User: The target is the aspartyl-phosphate phosphatase Spo0E family protein from Caldibacillus debilis.

Target sequence: MKNLDHSQLQKLKNEIQDRKAELIGIGLKYGLSHQETIQFSQRLDDLINVYVRETAHKKRNGSIRLRCDSKRLE

Starting binder: PSVALIMLSILSPVQRLMKSGGASLDEVKKIIKSIKDDFKKLKELNGGKEAIEIIIDFLDDLIEAVEEYYEELS

Structure prediction before any mutation:
């Protein structure tokens, strides 16, 4: 599996936002007890898991670079 | 539990309060904000904040969706 670059992460973030809005709309309108809502949430969860994994990896690397500059002296 | 399952566990009771419980907009927003405060505390206690930030963003989006729902009823 390839690591995602910044452009791919932004597209993934946008997809998560779109799927989140859809989940909220469906849940408020129809309720959430059922298979269509569960399937929707599973798709969203797959996207979120990828995003969290990739951003946690980049966040650690980015924090290391920023802290090596000035914050780490503290 | 997955981030999407947490979102569902919040959406379901909110939807029931709005439709079956006869809750006012203010009462529903109060409940969502209380949940948001709980997740803000959890974020402070945990270093792995990306998943928690996604949940907090979801709660903000939910407040907006709830506001729109009540607006359409009037």
């Amino acid at each position: 599996m390839k690591n995602l670059d910044h452009s791919q992460l932004q597209k993934l973030k946008n997809e998560i936002q779109d799927r989140k809005a859809e989940l909220i709309g469906i849940g408020l309108k129809y309720g959430l007890s059922h298979q269509e809502t569960i399937q929707f949430s599973q798709r969203l969860d797959d996207l979120i898991n990828v995003y969290v994994r990739e951003t946690a990896h980049k966040k650690r690397n980015g924090s290391i670079r920023l802290r090596c500059d000035s914050k780490r002296l503290e | 539990p997955s981030v999407a399952l947490i979102m569902l566990s919040i959406l379901s009771p909110v939807q029931r309060l709005m439709k079956s419980g006869g809750a006012s907009l203010d009462e529903v927003k109060k409940i969502i904000k209380s949940i948001k405060d709980d997740f803000k505390k959890l974020k402070e206690l945990n270093g792995g904040k990306e998943a928690i930030e996604i949940i907090i963003d979801f709660l903000d989006d939910l407040i907006e969706a709830v506001e729109e729902y009540y607006e359409e009823l009037s």

Model: Every structure and binding effect discussed here is a computed prediction, not a measurement.

User: The first mutant changes binder Leu11 to Ile, Gln15 to Leu and Ile54 to Tyr. Leu11 touches target Leu23, Leu28 and Leu32, Gln15 meets target Leu28 and Gly31, and Ile54 rests on target Ile48. Do these replacements render the binder less effective?

Model: Yes, it is predicted to be less effective. The mutant has no reliable placement, so its contacts cannot show which replacement is responsible.

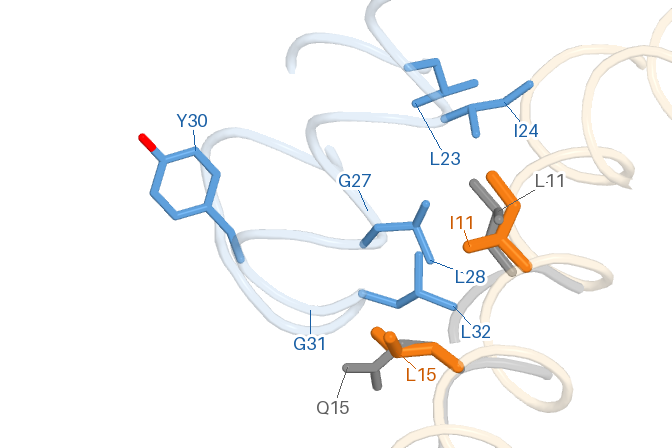
Leu11 to Ile and Gln15 to Leu near target Leu23, Leu28 and Leu32, with old side chains gray, new ones orange and target residues blue. Each close-up shows one of several predicted models, with close polar atoms joined by dashes; the text follows the consensus of the predictions, so the two can differ.

User: Binder Leu8 touches target Leu32 and Ser41, Leu11 meets the target's leucines, and Asp61 forms a salt bridge with target Lys20. Would you expect Leu8 to Arg, Leu11 to Phe and Asp61 to Leu to help engagement?

Model: No, they should hinder it. The binding position becomes uncertain. Putting a charge beside a hydrophobic patch and removing a salt bridge may both cost something.

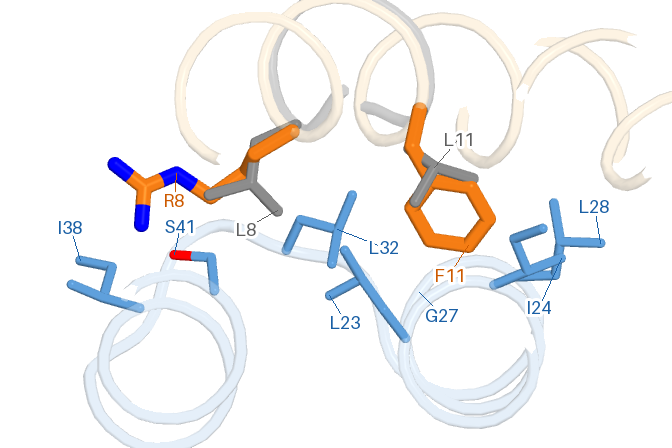
Leu11 to Phe and Leu8 to Arg, overlaid on the earlier pose, near target Leu28, Leu32 and Ser41.

User: Binder Ser2 and Ala4 hydrogen-bond to target Asp45, Glu50 pairs with target Lys59, and Phe58 lies against target Lys20 and Ile24. Would I regret ordering Ser2 to Lys, Ala4 to Lys, Glu50 to Ser and Phe58 to His?

Model: Probably; predicted binding gets worse, with no trustworthy arrangement. Lysine might complement target Asp45 in charge yet be too long for alanine's place.

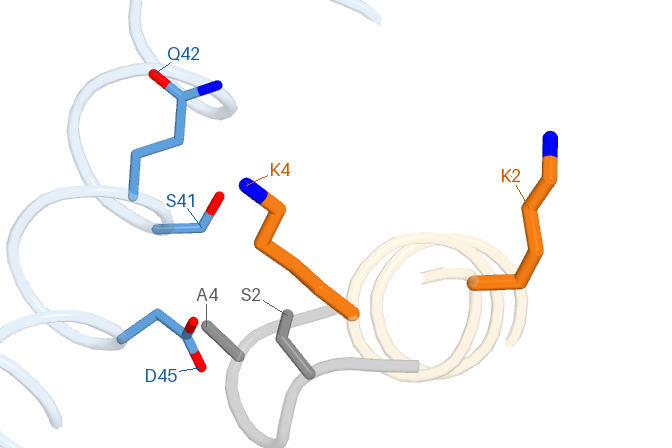
Ala4 to Lys and Ser2 to Lys, overlaid on the earlier pose, near target Ser41 and Asp45.

User: Take binder Ser2 to Gly, Leu5 to Met, Gly47 to Ser and Tyr69 to Lys. Only Ser2 has a steady contact, its hydrogen bond to target Asp45. Does this render the binder less effective?

Model: No, it is predicted to be more effective, and becomes the best design so far. The binder shifts, Gly2 grazes target Asp45, and Met5 brushes target Ser41 and Asp45. Binder Lys19 loses its hydrogen bond to the backbone of target Lys29. These contacts don't explain the gain.

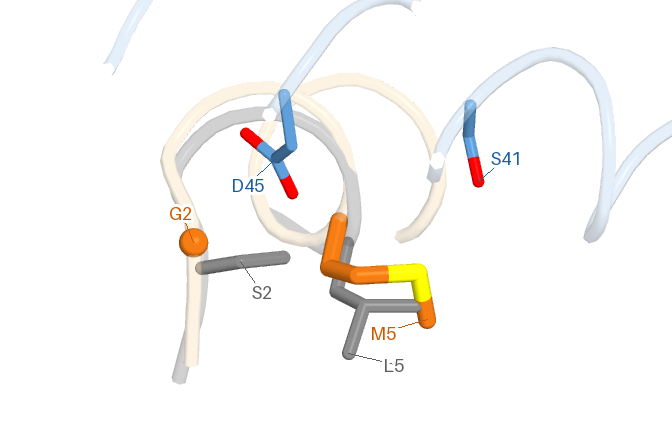
Ser2 to Gly and Leu5 to Met beside target Ser41 and Asp45.

User: In that design, Gly2 grazes target Asp45, Leu11 touches target Leu23 and Leu28, and loop residue Gly48 has no steady contact. Would you expect Gly2 to Ser, Leu11 to Val and Gly48 to Glu to help?

Model: No, they should greatly hinder engagement, and no dependable complex emerges. Valine may be too short to reach the target's leucines, though its effect isn't isolated.

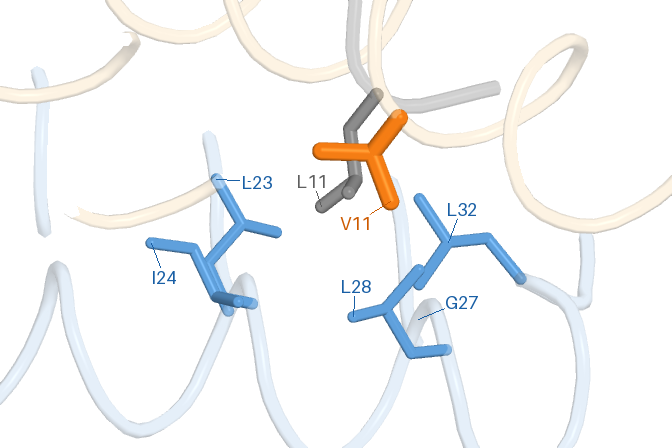
Leu11 to Val near target Leu23, Ile24 and Leu28.

User: Binder Ser12, in the first helix, touches target Leu32, while binder Leu45 and Gly48 make no lasting contact. Would I regret ordering Ser12 to Asn, Leu45 to Ile and Gly48 to Glu?

Model: No, predicted binding improves greatly, making this the best design so far. Asn12 hydrogen-bonds to target Thr37, and binder Met5 settles against target Ser41. Binder Leu11 and Glu50 draw back from target Leu23 and Val52, respectively. Asparagine plausibly reaches a polar partner that serine cannot, although the other replacements, still without steady contacts, may contribute. Glu48 is tolerated here, adding suspicion to Val11 in the previous mutant.

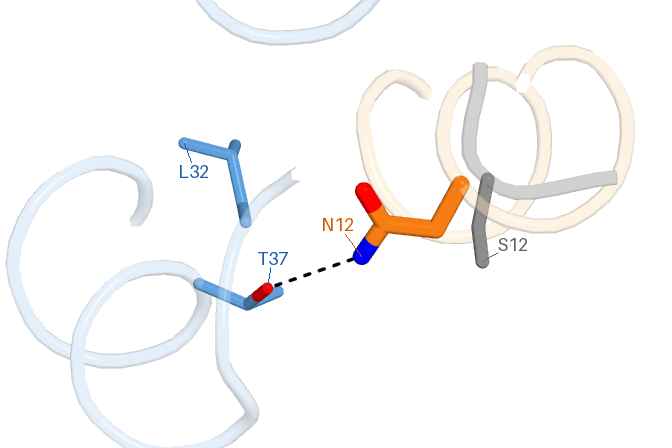
Ser12 to Asn beside target Leu32 and Thr37.

User: Binder Glu50 now only skims target Val52, Thr55 and Lys59, and the binder's Ser47 and Glu48 have no steady contacts. Do Ser47 to Gln, Glu48 to Leu and Glu50 to Gln render it less effective?

Model: Yes, far less effective in the prediction, which cannot place it with confidence. Removing two negative charges may weaken attraction to the region around target Lys59.

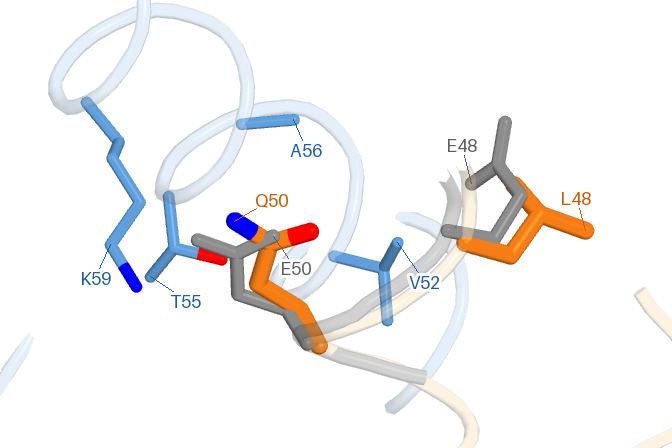
Glu50 to Gln and Glu48 to Leu with target Val52, Thr55 and Lys59.

User: Binder Leu11 rests on target Leu28, Glu50 skims target Lys59, and Asp61 pairs with target Lys20. Would you expect Leu11 to Phe, Glu50 to Asp and Asp61 to Asn to help?

Model: No, they should hinder engagement severely. The new contacts are uncertain, but the ring may crowd the target's leucines, aspartate has less reach, and asparagine cannot form a salt bridge.

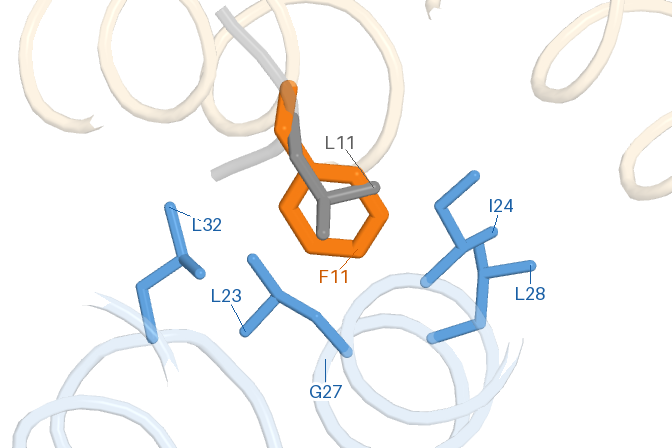
Leu11 to Phe near target Ile24, Gly27 and Leu28.

User: Next come binder Val3 to Tyr, Leu11 to Tyr, Gln15 to Met and Ala51 to Leu. Val3 meets target Asp45 and Ile48, binder Leu11 and Gln15 share target Leu28, and Ala51 touches target Val52. Would I regret this order?

Model: Probably; computed binding gets much worse, without a settled position. Three interface side chains grow considerably, which could hold the helices apart.

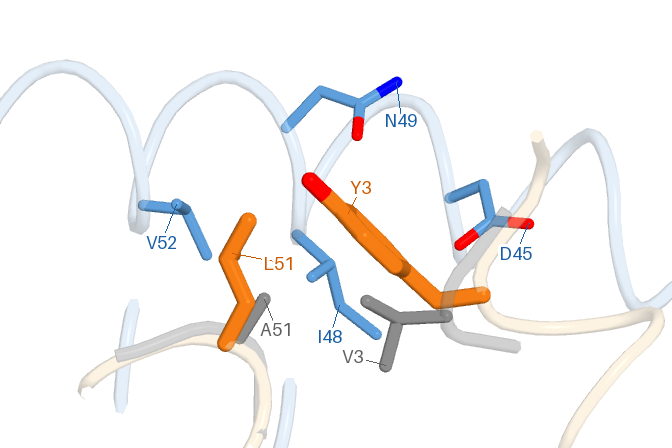
Val3 to Tyr and Ala51 to Leu, overlaid on the earlier pose, near target Asp45, Ile48 and Val52.

User: Binder Val3 touches target Ile48, Ala4 nestles against target Ser41, Leu44 and Asp45, and Phe58 covers target Lys20 and Ile24. Do Val3 to Leu, Ala4 to Ile and Phe58 to Val render the binder less effective?

Model: Yes, it is modelled as far less effective, and its placement is unreliable. Isoleucine may overfill alanine's space, while valine offers less surface than the aromatic ring.

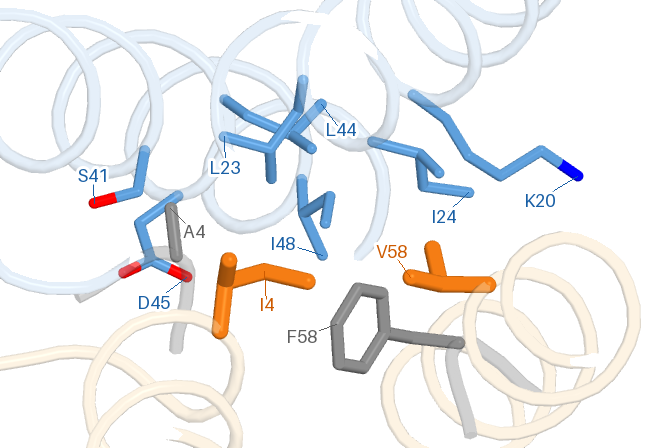
Ala4 to Ile and Phe58 to Val with target Lys20, Ile24, Ser41 and Leu44.

User: Binder Leu8 contacts target Leu32, Thr37 and Ser41, Glu50 skims target Val52, Thr55 and Lys59, and Asp57 grazes target Lys20. Would you expect Leu8 to Val, Glu50 to Trp and Asp57 to Asn to help?

Model: No, they should strongly hinder engagement. Val8 meets target Leu23 and Leu32, Trp50 lies on target Ile48 and Val52, and Asn57 still grazes target Lys20. Binder Met7 and Leu11 gain hydrophobic contacts, but Asn12 loses its hydrogen bond to target Thr37, and Met5 its backbone bond to target Asp45. The added packing apparently cannot offset the lost bonds and negative charges.

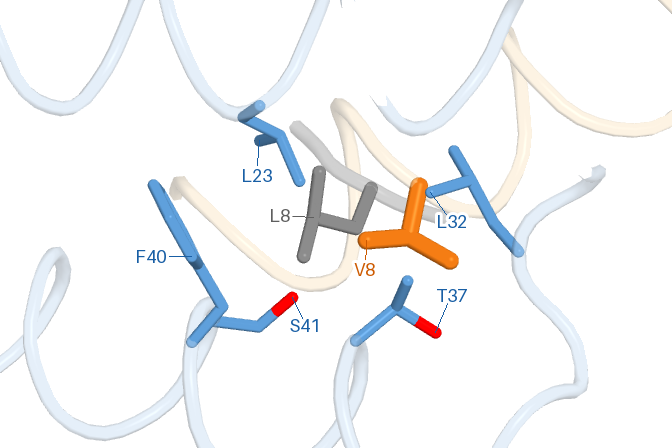
Leu8 to Val among target Leu23, Leu32, Thr37 and Ser41.

User: Binder Val3 meets target Asp45 and Ile48, Ala51 touches target Val52, and Asp57 brushes target Lys20. Would I regret ordering Val3 to Arg, Ala51 to Val and Asp57 to Glu?

Model: Probably; predicted binding falls sharply, leaving no clear docking. All three side chains grow, so crowding may outweigh any favorable charge pairing.

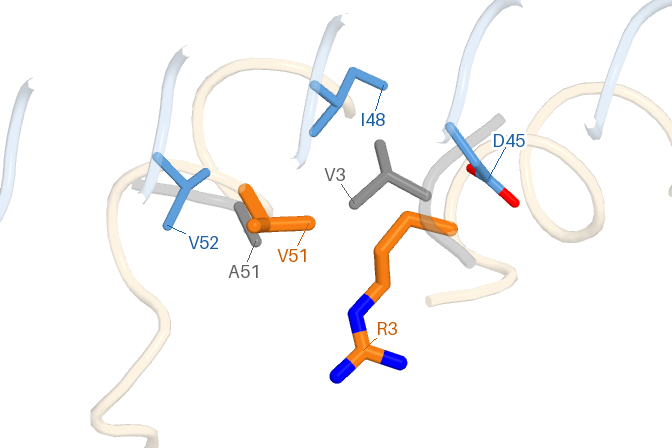
Val3 to Arg and Ala51 to Val near target Asp45, Ile48 and Val52.

User: Binder Val3 touches target Ile48 and hydrogen-bonds through its backbone to target Asp45, while binder Pro13 and Asn46 lack steady contacts. Do Val3 to Ala, Pro13 to Ser and Asn46 to Ser render it less effective?

Model: No, it is predicted to be more effective, and is now the best design so far. Ala3 keeps the backbone bond but leaves target Ile48, and neither serine steadily touches the target. Binder Leu8 gains target Leu23, Leu11 gains target Ile24, and Asn12 adds a hydrogen bond to the backbone of target Leu32. Binder Met5's backbone bond and Asp61's salt bridge are lost. A smaller residue at position 3, or removing a helix-distorting proline, may seat the first helix better.

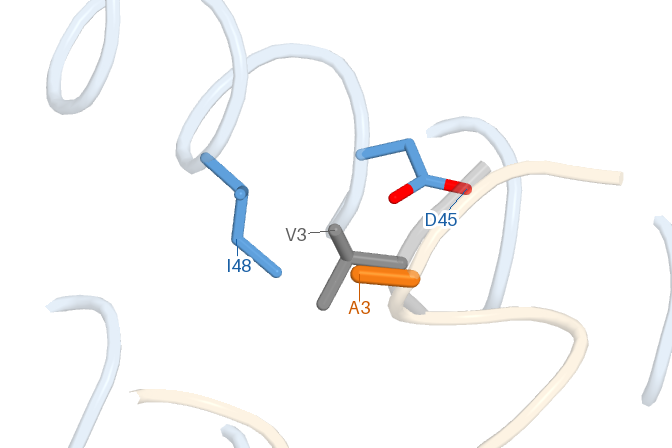
Val3 to Ala beside target Asp45 and Ile48.

User: In that design, Gln15 lies against target Leu28 and Gly31, while binder Asp37 and Glu68 have no lasting contact. Would you expect Gln15 to Leu, Asp37 to Asn and Glu68 to Arg to help?

Model: No, they should greatly hinder engagement, with no reliable contacts to explain why. Both mutants carrying Leu15 lose ground, hinting that glutamine suits this spot, but this one also makes the binder's charge more positive.

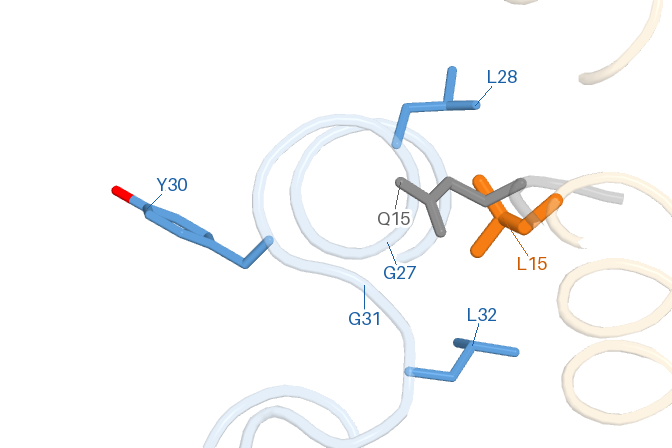
Gln15 to Leu near target Leu28 and Gly31.

User: In the binder's third helix, Glu50 pairs with target Lys59, Ala51 grazes target Val52, Phe58 covers target Lys20 and Ile24, and Ala65 brushes target Ile24 and Leu28. Would I regret ordering Glu50 to Trp, Ala51 to Ile, Phe58 to Leu and Ala65 to Ile?

Model: Probably; expected binding is far worse, and the arrangement is uncertain. Added hydrophobic bulk seems a poor trade for the salt bridge and the phenylalanine ring.

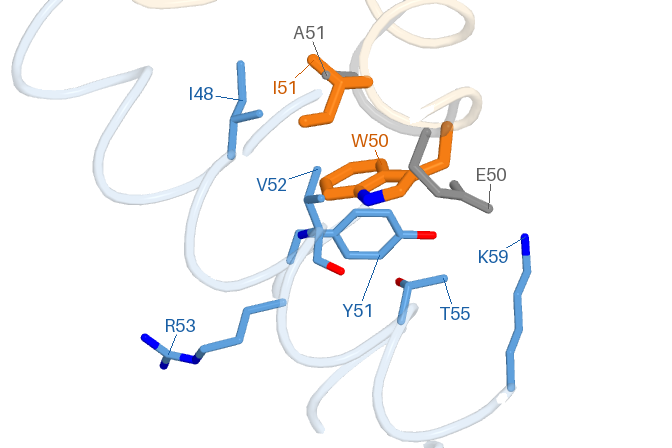
Glu50 to Trp and Ala51 to Ile, overlaid on the earlier pose, near target Val52, Thr55 and Lys59.

User: Binder Ala3 bonds to target Asp45, Leu8 sits among target Leu23, Leu32, Thr37, Phe40 and Ser41, Glu50 pairs with target Lys59, and Asp61 skims target Lys20. Do Ala3 to His, Leu8 to Trp, Glu50 to Asp and Asp61 to Asn render it less effective?

Model: Yes, it is predicted to be far less effective, with no credible placement. Tryptophan may overfill leucine's pocket, and aspartate may fall short of target Lys59.

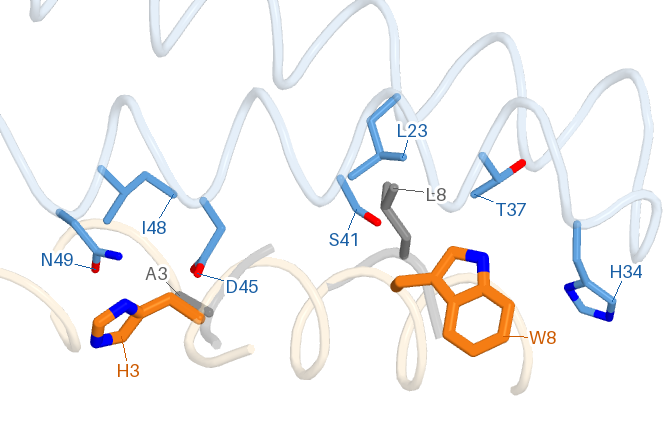
Leu8 to Trp and Ala3 to His with target Leu23, Thr37, Ser41 and Asp45.

User: Which design is best overall?

Model: The one carrying Ser2 to Gly, Val3 to Ala, Leu5 to Met, Ser12 to Asn, Pro13 to Ser, Leu45 to Ile, Asn46 to Ser, Gly47 to Ser, Gly48 to Glu and Tyr69 to Lys. It is predicted to bind far better than the start, with a confidently modelled interface.

Its sequence: PGAAMIMLSILNSVQRLMKSGGASLDEVKKIIKSIKDDFKKLKEISSEKEAIEIIIDFLDDLIEAVEEKYEELS

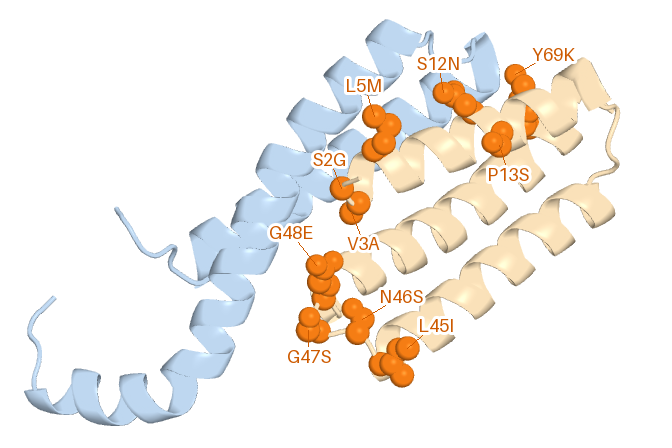
The final complex, with the target pale blue, the binder pale orange and side chains that differ from the start as orange spheres.

User: What does this target want from a binder?

Model: The predictions favor a first helix that begins with small residues, Ala3 and Ala4, whose backbones bond to target Asp45. Binder Met5 lies on target Thr37, Ile38 and Ser41, while binder Leu8 and Leu11 cover the hydrophobic patch of target Leu23, Ile24, Leu28 and Leu32. Amides suit its edge, with binder Asn12 bonding to target Thr37 and the Leu32 backbone, and binder Gln15 against target Leu28 and Gly31.

On the third helix, they favor acidic Glu50 near target Lys59, aliphatic Ile54 on target Ile48, aromatic Phe58 over target Lys20 and Ile24, and binder Leu62 and Val66 on target Leu28.

They disfavor bulk at binder positions 3, 4 and 51, resizing Leu8 or Leu11, and replacing Gln15, Glu50 or Phe58. Every mutant combines several replacements, so each preference remains an inference.